# Reading a nanobody interface on RecX

The binder covers a mostly helical surface of regulatory protein RecX from Veillonellaceae, along with a short loop. Leucine, valine and alanine side chains lie here among charged groups, and the loop carries a glutamate.

Target sequence: MKRASLSPEDQVRSIHFKYEIPEDRVQAALDRGFRFGDVDQAALLSCLSEASMEDILAMRKDDPWGVIKKKLGLTAAVYEKTYLLHRAERLERFYGISAQRALTLLEEGYSNHWIRLAYLLEQHTGVKTEDIVHSRKKSEKWKPWAERVLHVSPEDFTAWIAETRNPSLAKKQ

Starting nanobody (VHH) sequence: QLQLVESGGGLVQAGGSMRLSCAASRNFFTYIMGWHRQAPGKQRELVAKILLEFTTYADSVKGRFTISRDNTKNTVYLQMNSLKVEDTAVYYCAAIRGFFKEKYWGQGTQVTVSS

Backbone model:
């Protein structure tokens, strides 16, 4: 089953989760008739620039996205780098790896998920995230790899993943 | 909350140089850091901004001013060379994080360029 279109409520929650724009602002944009895809793109660009989502949506009425990006100073190089920085910031905020370390790994082509799990393993094993991401091949599943190479039981790894989903458990001493 | 404190302003003769500093209360790696200025009777204007390796300068200061950052000291600098009387203003440090739409300002430091 391909991913179905989101319900209106899930559209609002998705944009709020990704860009931390208050749900009432997201809902207001949808109520004014902007398409979900345009609200989503405007929300992203507001995270990469100094403009608000609403100002970007106003530009969208008259301009294609390429023109809007130019008006925001988002040349191809700036856009690419600021998008990676946005992803690095989310990794730092939600999982604790510094944005600088995360950005370097993202520039090397590793996914957020790859970096997240490697950092989780570093926190429990002391093996550097960078060494973990460089040693695991894309074809290898995380839990069998971690058990074989790092001697981490699948049960422990599962528990540690659950702790990151609940910040109060992660702060338990 | 991010707090910004400017320093380094003062009186300088035209043609001279001066360096402004902006100390941040915490790490600003993910922020757009910038300098703005406001001359008497004028609106506040952007002077320079920096995000990662990318810099932007107002046309009136290109080639004379250089913005830089030292992430280990949580400090942003504005090196001002070949100063002109029209550069006289209060200079403000700003920090903007687009992801969270956070904007913070310092209290400003006076720069006075005498002929």
């Amino acid at each position: 089953m391909k991913r179905a279109s989101l319900s209106p409520e899930d559209q609002v929650r998705s944009i709020h989760f990704k860009y931390e724009i208050p749900e009432d602002r997201v809902q207001a944009a949808l109520d004014r008739g902007f398409r979900f895809g345009d609200v989503d793109q405007a929300a992203l660009l507001s995270c990469l620039s100094e403009a608000s989502m609403e100002d970007i949506l106003a530009m969208r009425k008259d301009d294609p996205w390429g023109v809007i990006k130019k008006k925001l100073g988002l040349t191809a190089a700036v856009y690419e780098k600021t998008y990676l920085l946005h992803r690095a910031e989310r990794l730092e905020r939600f999982y604790g790896i510094s944005a600088q370390r995360a950005l370097t790994l993202l520039e090397e082509g590793y996914s957020n998920h790859w970096i997240r799990l490697a950092y989780l393993l570093e926190q429990h094993t002391g093996v550097k995230t960078e060494d973990i991401v460089h040693s695991r091949k894309k074809s290898e599943k995380w839990k069998p790899w971690a058990e074989r190479v790092l001697h981490v039981s699948p049960e422990d790894f599962t528990a540690w993943i659950a702790e990151t989903r609940n910040p109060s458990l992660a702060k338990k001493q | 909350q991010l707090q910004l404190v400017e320093s380094g302003g003062g009186l300088v003769q035209a043609g001279g140089s001066m360096r402004l500093s902006c100390a941040a209360s915490r790490n600003f790696f993910t922020y757009i850091m910038g300098w703005h200025r406001q001359a008497p009777g004028k609106q506040r204007e952007l002077v320079a901004k920096i995000l990662l390796e990318f810099t932007t300068y107002a046309d009136s200061v290109k080639g004379r001013f250089t913005i830089s950052r030292d992430n280990t000291k949580n400090t942003v600098y504005l090196q001002m060379n070949s100063l002109k009387v029209e550069d006289t203003a209060v200079y403000y440090c700003a920090a903007i994080r687009g992801f969270f739409k956070e904007k913070y300002w310092g209290q400003g430091t006076q720069v006075t360029v005498s002929s």

Residues are numbered sequentially along each chain, without an antibody numbering scheme. All structures and binding outcomes here are predictions, with no experimental measurements behind them.

The binder starts with all three of its binding loops engaged. CDR1 lies against target Leu85 and its neighbors, CDR2 meets target Val78, Lys81 and Glu50, and CDR3 reaches target Cys47 and Glu89. Each mutant is made from and compared with the parent sequence, meaning the best design up to that point.

## 1. Lys49His + Phe99Ile

What happens with Lys49His + Phe99Ile, in CDR2 and CDR3? The mutant is expected to be a much weaker binder and is set aside. In the parent sequence, Lys49 forms a salt bridge with target Glu50. Binder Phe99 rests against target Tyr19, Cys47, His86, Glu89 and Arg90, with a backbone hydrogen bond to Cys47. The mutant cannot be placed reliably on the target, and the two substitutions' effects cannot be separated.

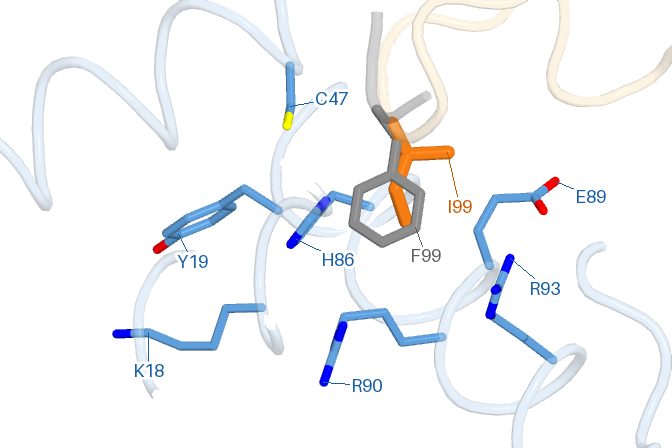
Phe99Ile near target Tyr19, Cys47, His86 and Glu89, with the old side chain gray, the new one orange and target residues blue. These views use one predicted model apiece and draw its polar contacts as dashes; the text counts only contacts that most of the models share.

## 2. Gly98Arg

How does CDR3 respond to Gly98Arg? A much stronger binder is expected, and this mutant becomes the parent sequence. Glycine only grazes target Ser46, Cys47 and Ser49. Arginine hydrogen-bonds to the backbone of target Cys47, lies against Ser49 and forms a salt bridge with Glu89. Its length and positive charge probably let it tie two parts of the site together.

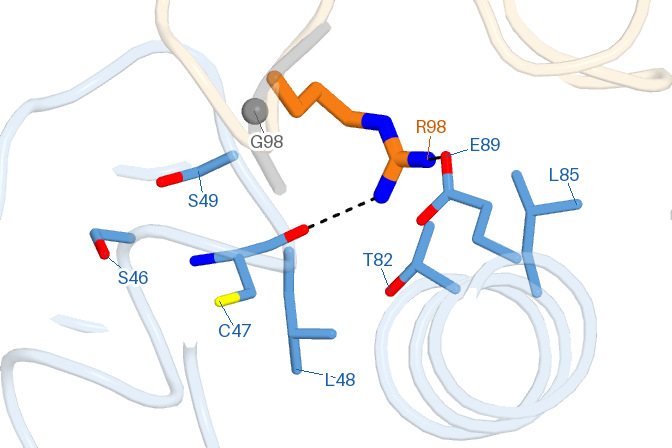
Gly98Arg with target Cys47, Ser49 and Glu89.

## 3. Thr30Arg + Phe54Trp

What comes of two larger side chains, Thr30Arg + Phe54Trp? This pair is expected to bind far more weakly and is dropped. In the parent sequence, Thr30 of CDR1 touches target Glu89, while Phe54 of CDR2 covers target Val78 and Lys81. No dependable arrangement emerges for the mutant. Crowding is plausible, but either substitution could be responsible.

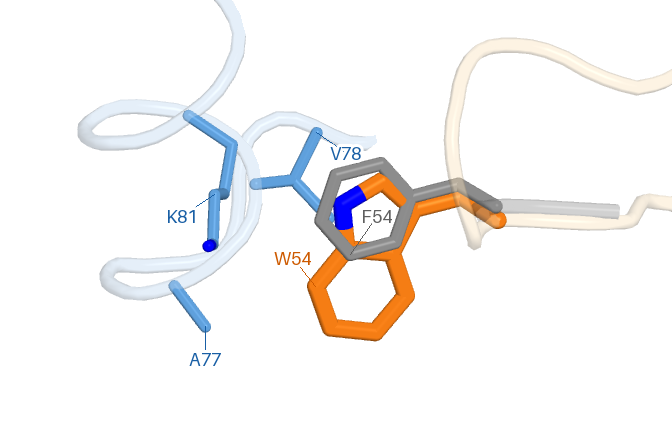
Phe54Trp beside target Ala77, Val78 and Lys81.

## 4. Leu52Asp

What does a negative charge do in CDR2, as in Leu52Asp? The prediction is a weaker binder, so leucine stays. Leu52 contacts target Lys81, Leu85 and Leu103. Aspartate adds a salt bridge to that lysine but loses both leucines. Nearby, binder Phe29 gives up target Leu85 and Ala99, which binder Thr30 picks up. The new charge pair apparently does not repay the lost nonpolar contact.

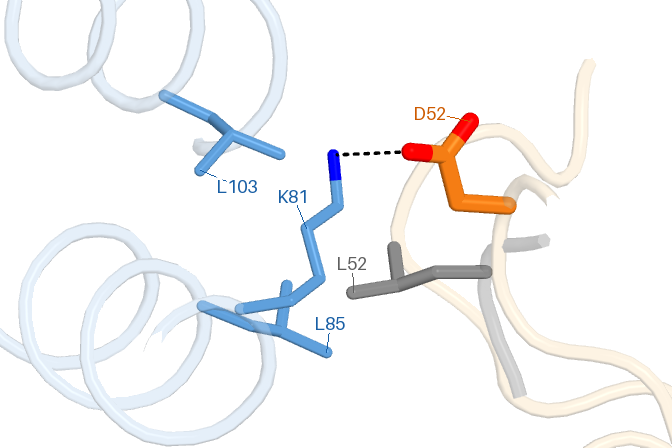
Leu52Asp with target Lys81, Leu85 and Leu103.

## 5. Phe54Ile

How does Phe54Ile, which trades a ring for a branched side chain, compare? It is expected to be a much weaker binder, and the parent sequence stands. Phenylalanine lies against target Val78 and Lys81, whereas the mutant has no trustworthy placement. Both residues are hydrophobic, which suggests that the ring's reach or flat shape matters here.

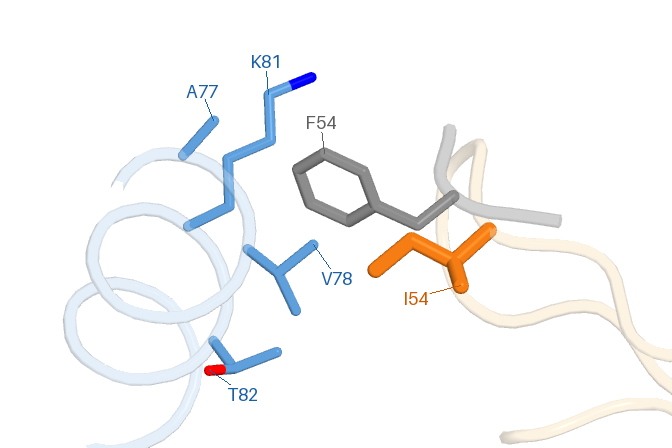
Phe54Ile near target Ala77, Val78, Lys81 and Thr82.

## 6. Ile96Phe

And the opposite exchange in CDR3, Ile96Phe? This mutant is expected to be a stronger binder and is carried forward. Isoleucine scarcely reaches target Glu50, while phenylalanine settles against it. Binder Lys101 also gains a hydrogen bond to target Ser46. The larger side chain may fill space beside the target loop and steady CDR3.

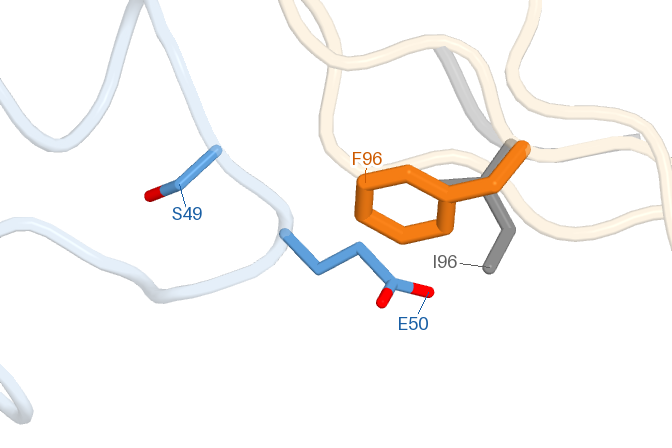
Ile96Phe beside target Ser49 and Glu50.

## 7. Leu52Asp

How does Leu52Asp fare now that the parent sequence carries Phe96? Here it is expected to give a much weaker binder and is again left out. Leucine still touches target Lys81, Leu85 and Leu103 in the parent sequence, but this time the aspartate mutant cannot be positioned with confidence. The size of a predicted penalty can evidently depend on the rest of the sequence.

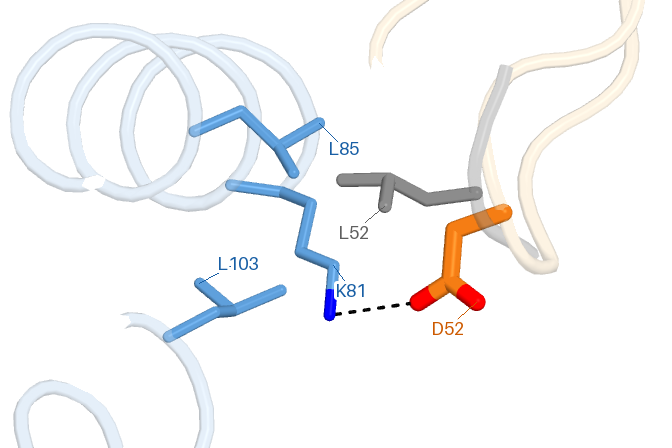
Leu52Asp facing target Lys81, Leu85 and Leu103.

## 8. Leu52Tyr

What about an uncharged ring at the same position, Leu52Tyr? Expected binding is far weaker, so the parent sequence is kept. Tyrosine retains contact with target Lys81 and Leu103 and hydrogen-bonds to the lysine, but loses Leu85. Although binder Phe99 gains contact with target His86 and Arg90, binder Arg98 loses its bonds to target Cys47 and Glu89. Accommodating the tyrosine seems to disturb the interface well beyond CDR2.

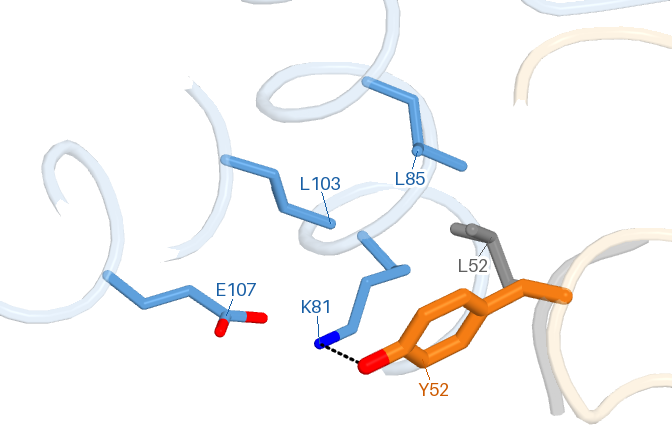
Leu52Tyr with target Lys81, Leu85, Leu103 and Glu107.

## 9. Phe29Gln + Phe54Met

What follows when Phe29Gln + Phe54Met replaces two rings with flexible chains? The result is expected to be a weaker binder and is not retained. In CDR1, Phe29 spans target Leu85, Ala99, Gln100 and Leu103, of which glutamine keeps only Gln100. Methionine holds target Val78 but lets go of Ala77 and Lys81. The binder shifts, and its Leu52 leaves target Leu85. Reduced nonpolar coverage is a likely cause, though each substitution's share is unknown.

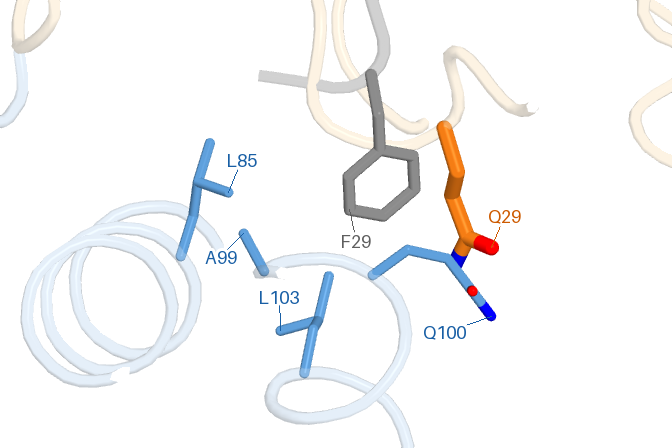
Phe29Gln near target Leu85, Ala99, Gln100 and Leu103.

## 10. Leu52Glu + Phe99Trp

Where does Leu52Glu + Phe99Trp lead? A far weaker binder is predicted, leaving the parent sequence unchanged. There, Leu52 meets target Lys81, Leu85 and Leu103, and Phe99 now sits by target Glu20 and Arg93. The mutant yields no reliable complex. A cost for charge at position 52 would agree with the aspartate mutants, but the tryptophan may contribute too.

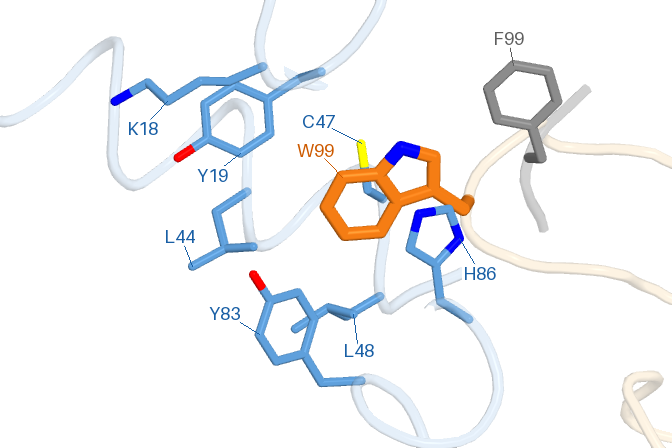
Phe99Trp with target Tyr19, Cys47, Tyr83 and His86.

## 11. Thr30Met + Leu52Arg

What if the added charge is positive, as in Thr30Met + Leu52Arg? This mutant is also expected to be a much weaker binder and is discarded. It replaces the threonine next to target Glu89 and the leucine next to target Lys81, Leu85 and Leu103, and its own contacts are too uncertain to read. Arginine may be poorly suited to a lysine and two leucines, although its effect is not isolated.

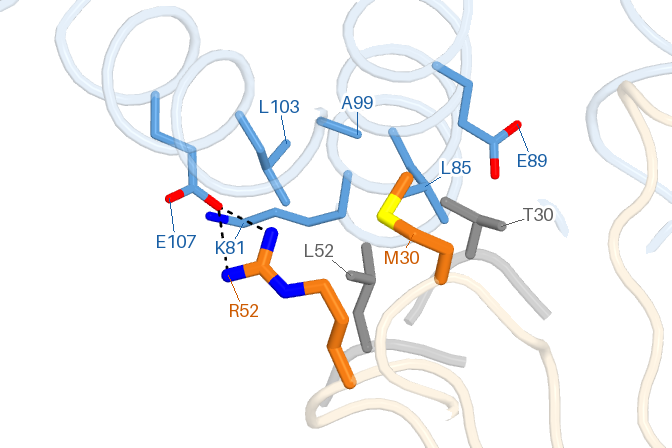
Thr30Met + Leu52Arg near target Lys81, Leu85, Glu89 and Leu103.

## 12. Leu52Phe

How does Leu52Phe, a ring without tyrosine's hydroxyl, behave? It is expected to bind about as well as the parent sequence, which stays in place. Phenylalanine keeps leucine's contacts with target Lys81, Leu85 and Leu103. The binder shifts, its Phe29 losing target Leu85, Ala99 and Leu103 while its Thr30 gains Leu85, Ala99 and Gln100. Position 52 appears to accept extra bulk if the side chain remains nonpolar.

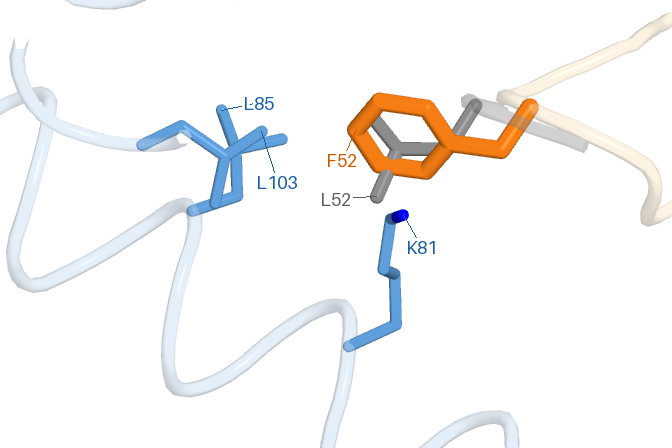
Leu52Phe beside target Lys81, Leu85 and Leu103.

## 13. Thr56Glu + Phe99Ser

What is the effect of Thr56Glu + Phe99Ser? The pair is expected to make a much weaker binder and goes no further. Position 56 in CDR2 has no lasting target contact with either side chain. Serine exchanges phenylalanine's contacts with target Glu20 and Arg93 for hydrogen bonds to His86 and Glu89. Meanwhile, binder Arg98 loses its bonds to target Cys47 and Glu89, and binder Lys101 loses a hydrogen bond to target Ser46. Serine may compete with Arg98 for the glutamate, but the new charge at position 56 cannot be excluded as a cause.

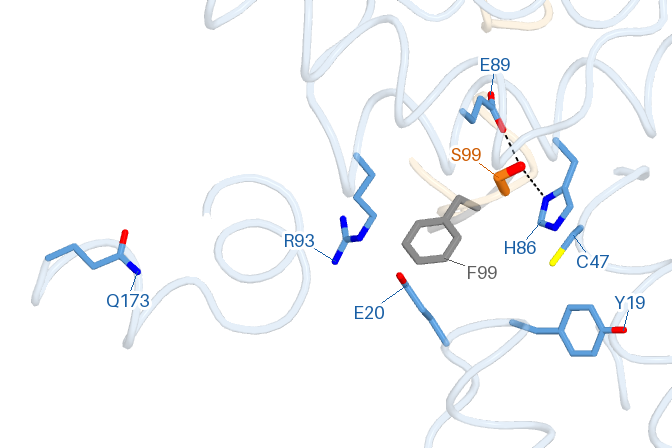
Phe99Ser with target Glu20, His86, Glu89 and Arg93.

## 14. Phe99Gly + Phe100Thr

What happens when Phe99Gly + Phe100Thr removes neighboring rings from CDR3? The mutant is expected to be a stronger binder and becomes the parent sequence. Glycine gives up the contacts with target Glu20 and Arg93, and position 100 has no persistent partner before or after. The contacts do not explain the gain, and neither substitution can be credited alone.

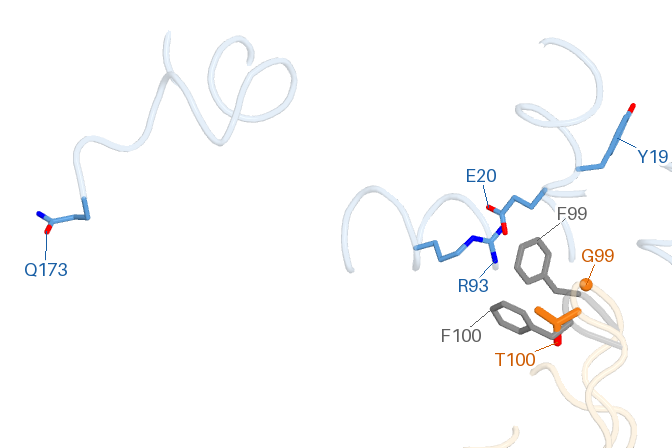
Phe99Gly + Phe100Thr near target Tyr19, Glu20, Arg93 and Gln173.

## 15. Lys49Tyr

How does the binder respond to Lys49Tyr? Much weaker binding is expected, so lysine remains. The salt bridge to target Glu50 disappears, and tyrosine finds no stable partner. Binder Ile32 also loses that glutamate. Binder Arg98 moves its hydrogen bond from the backbone of target Cys47 to that of Leu48 and cedes target Glu89 to binder Arg97. The lysine's charge pair probably helps align the surrounding loops.

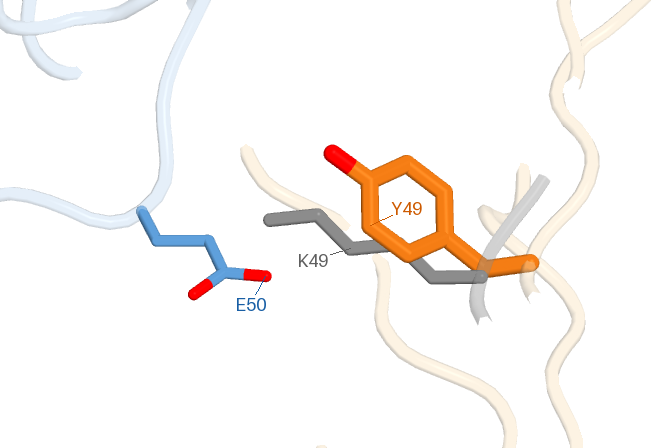
Lys49Tyr with target Glu50.

## 16. Glu53Asp

What does shortening an acidic CDR2 side chain, Glu53Asp, do? An about equally strong binder is expected, and the parent sequence keeps glutamate. Glu53 lies against target Lys81 and forms a salt bridge with it, while aspartate makes no consistent contact. This charge pair therefore seems to contribute little.

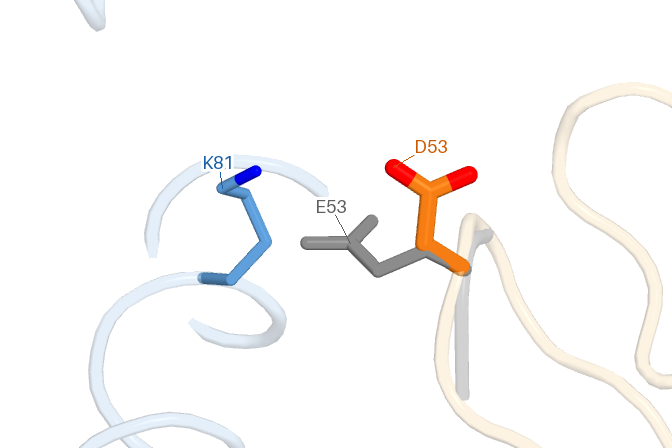
Glu53Asp with target Lys81.

## What the predictions favor on RecX

The best design overall carries Ile96Phe + Gly98Arg + Phe99Gly + Phe100Thr. It is expected to be a much stronger binder than the starting nanobody, and its interface is modelled with confidence.

Final sequence: QLQLVESGGGLVQAGGSMRLSCAASRNFFTYIMGWHRQAPGKQRELVAKILLEFTTYADSVKGRFTISRDNTKNTVYLQMNSLKVEDTAVYYCAAFRRGTKEKYWGQGTQVTVSS

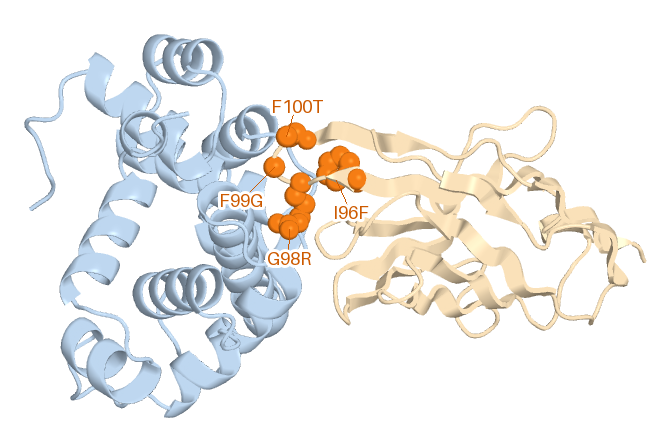
The whole final complex, with the target pale blue, the binder pale orange and side chains that differ from the start as orange spheres.

Over target Val78, Lys81, Leu85 and Leu103, the predictions favor nonpolar binder side chains: leucine or phenylalanine at position 52, and phenylalanine at 54. Binder Phe29 extends this cover, although it is changed only as part of a pair.

Around the target loop, they favor binder Lys49 and Phe96 against target Glu50, and binder Arg98 linking the backbone of target Cys47 to Glu89. Binder Lys101, never varied, adds hydrogen bonds to target Ser46, Ser49 and Ala51. Binder positions 99 and 100 need no rings when glycine and threonine come together, and position 53 accepts either acidic residue.

The predictions argue against charged or polar side chains at binder position 52, isoleucine at 54, and giving up the Lys49 salt bridge. They also disfavor mutants that gain a local hydrogen bond while pulling binder Arg98 away from its partners.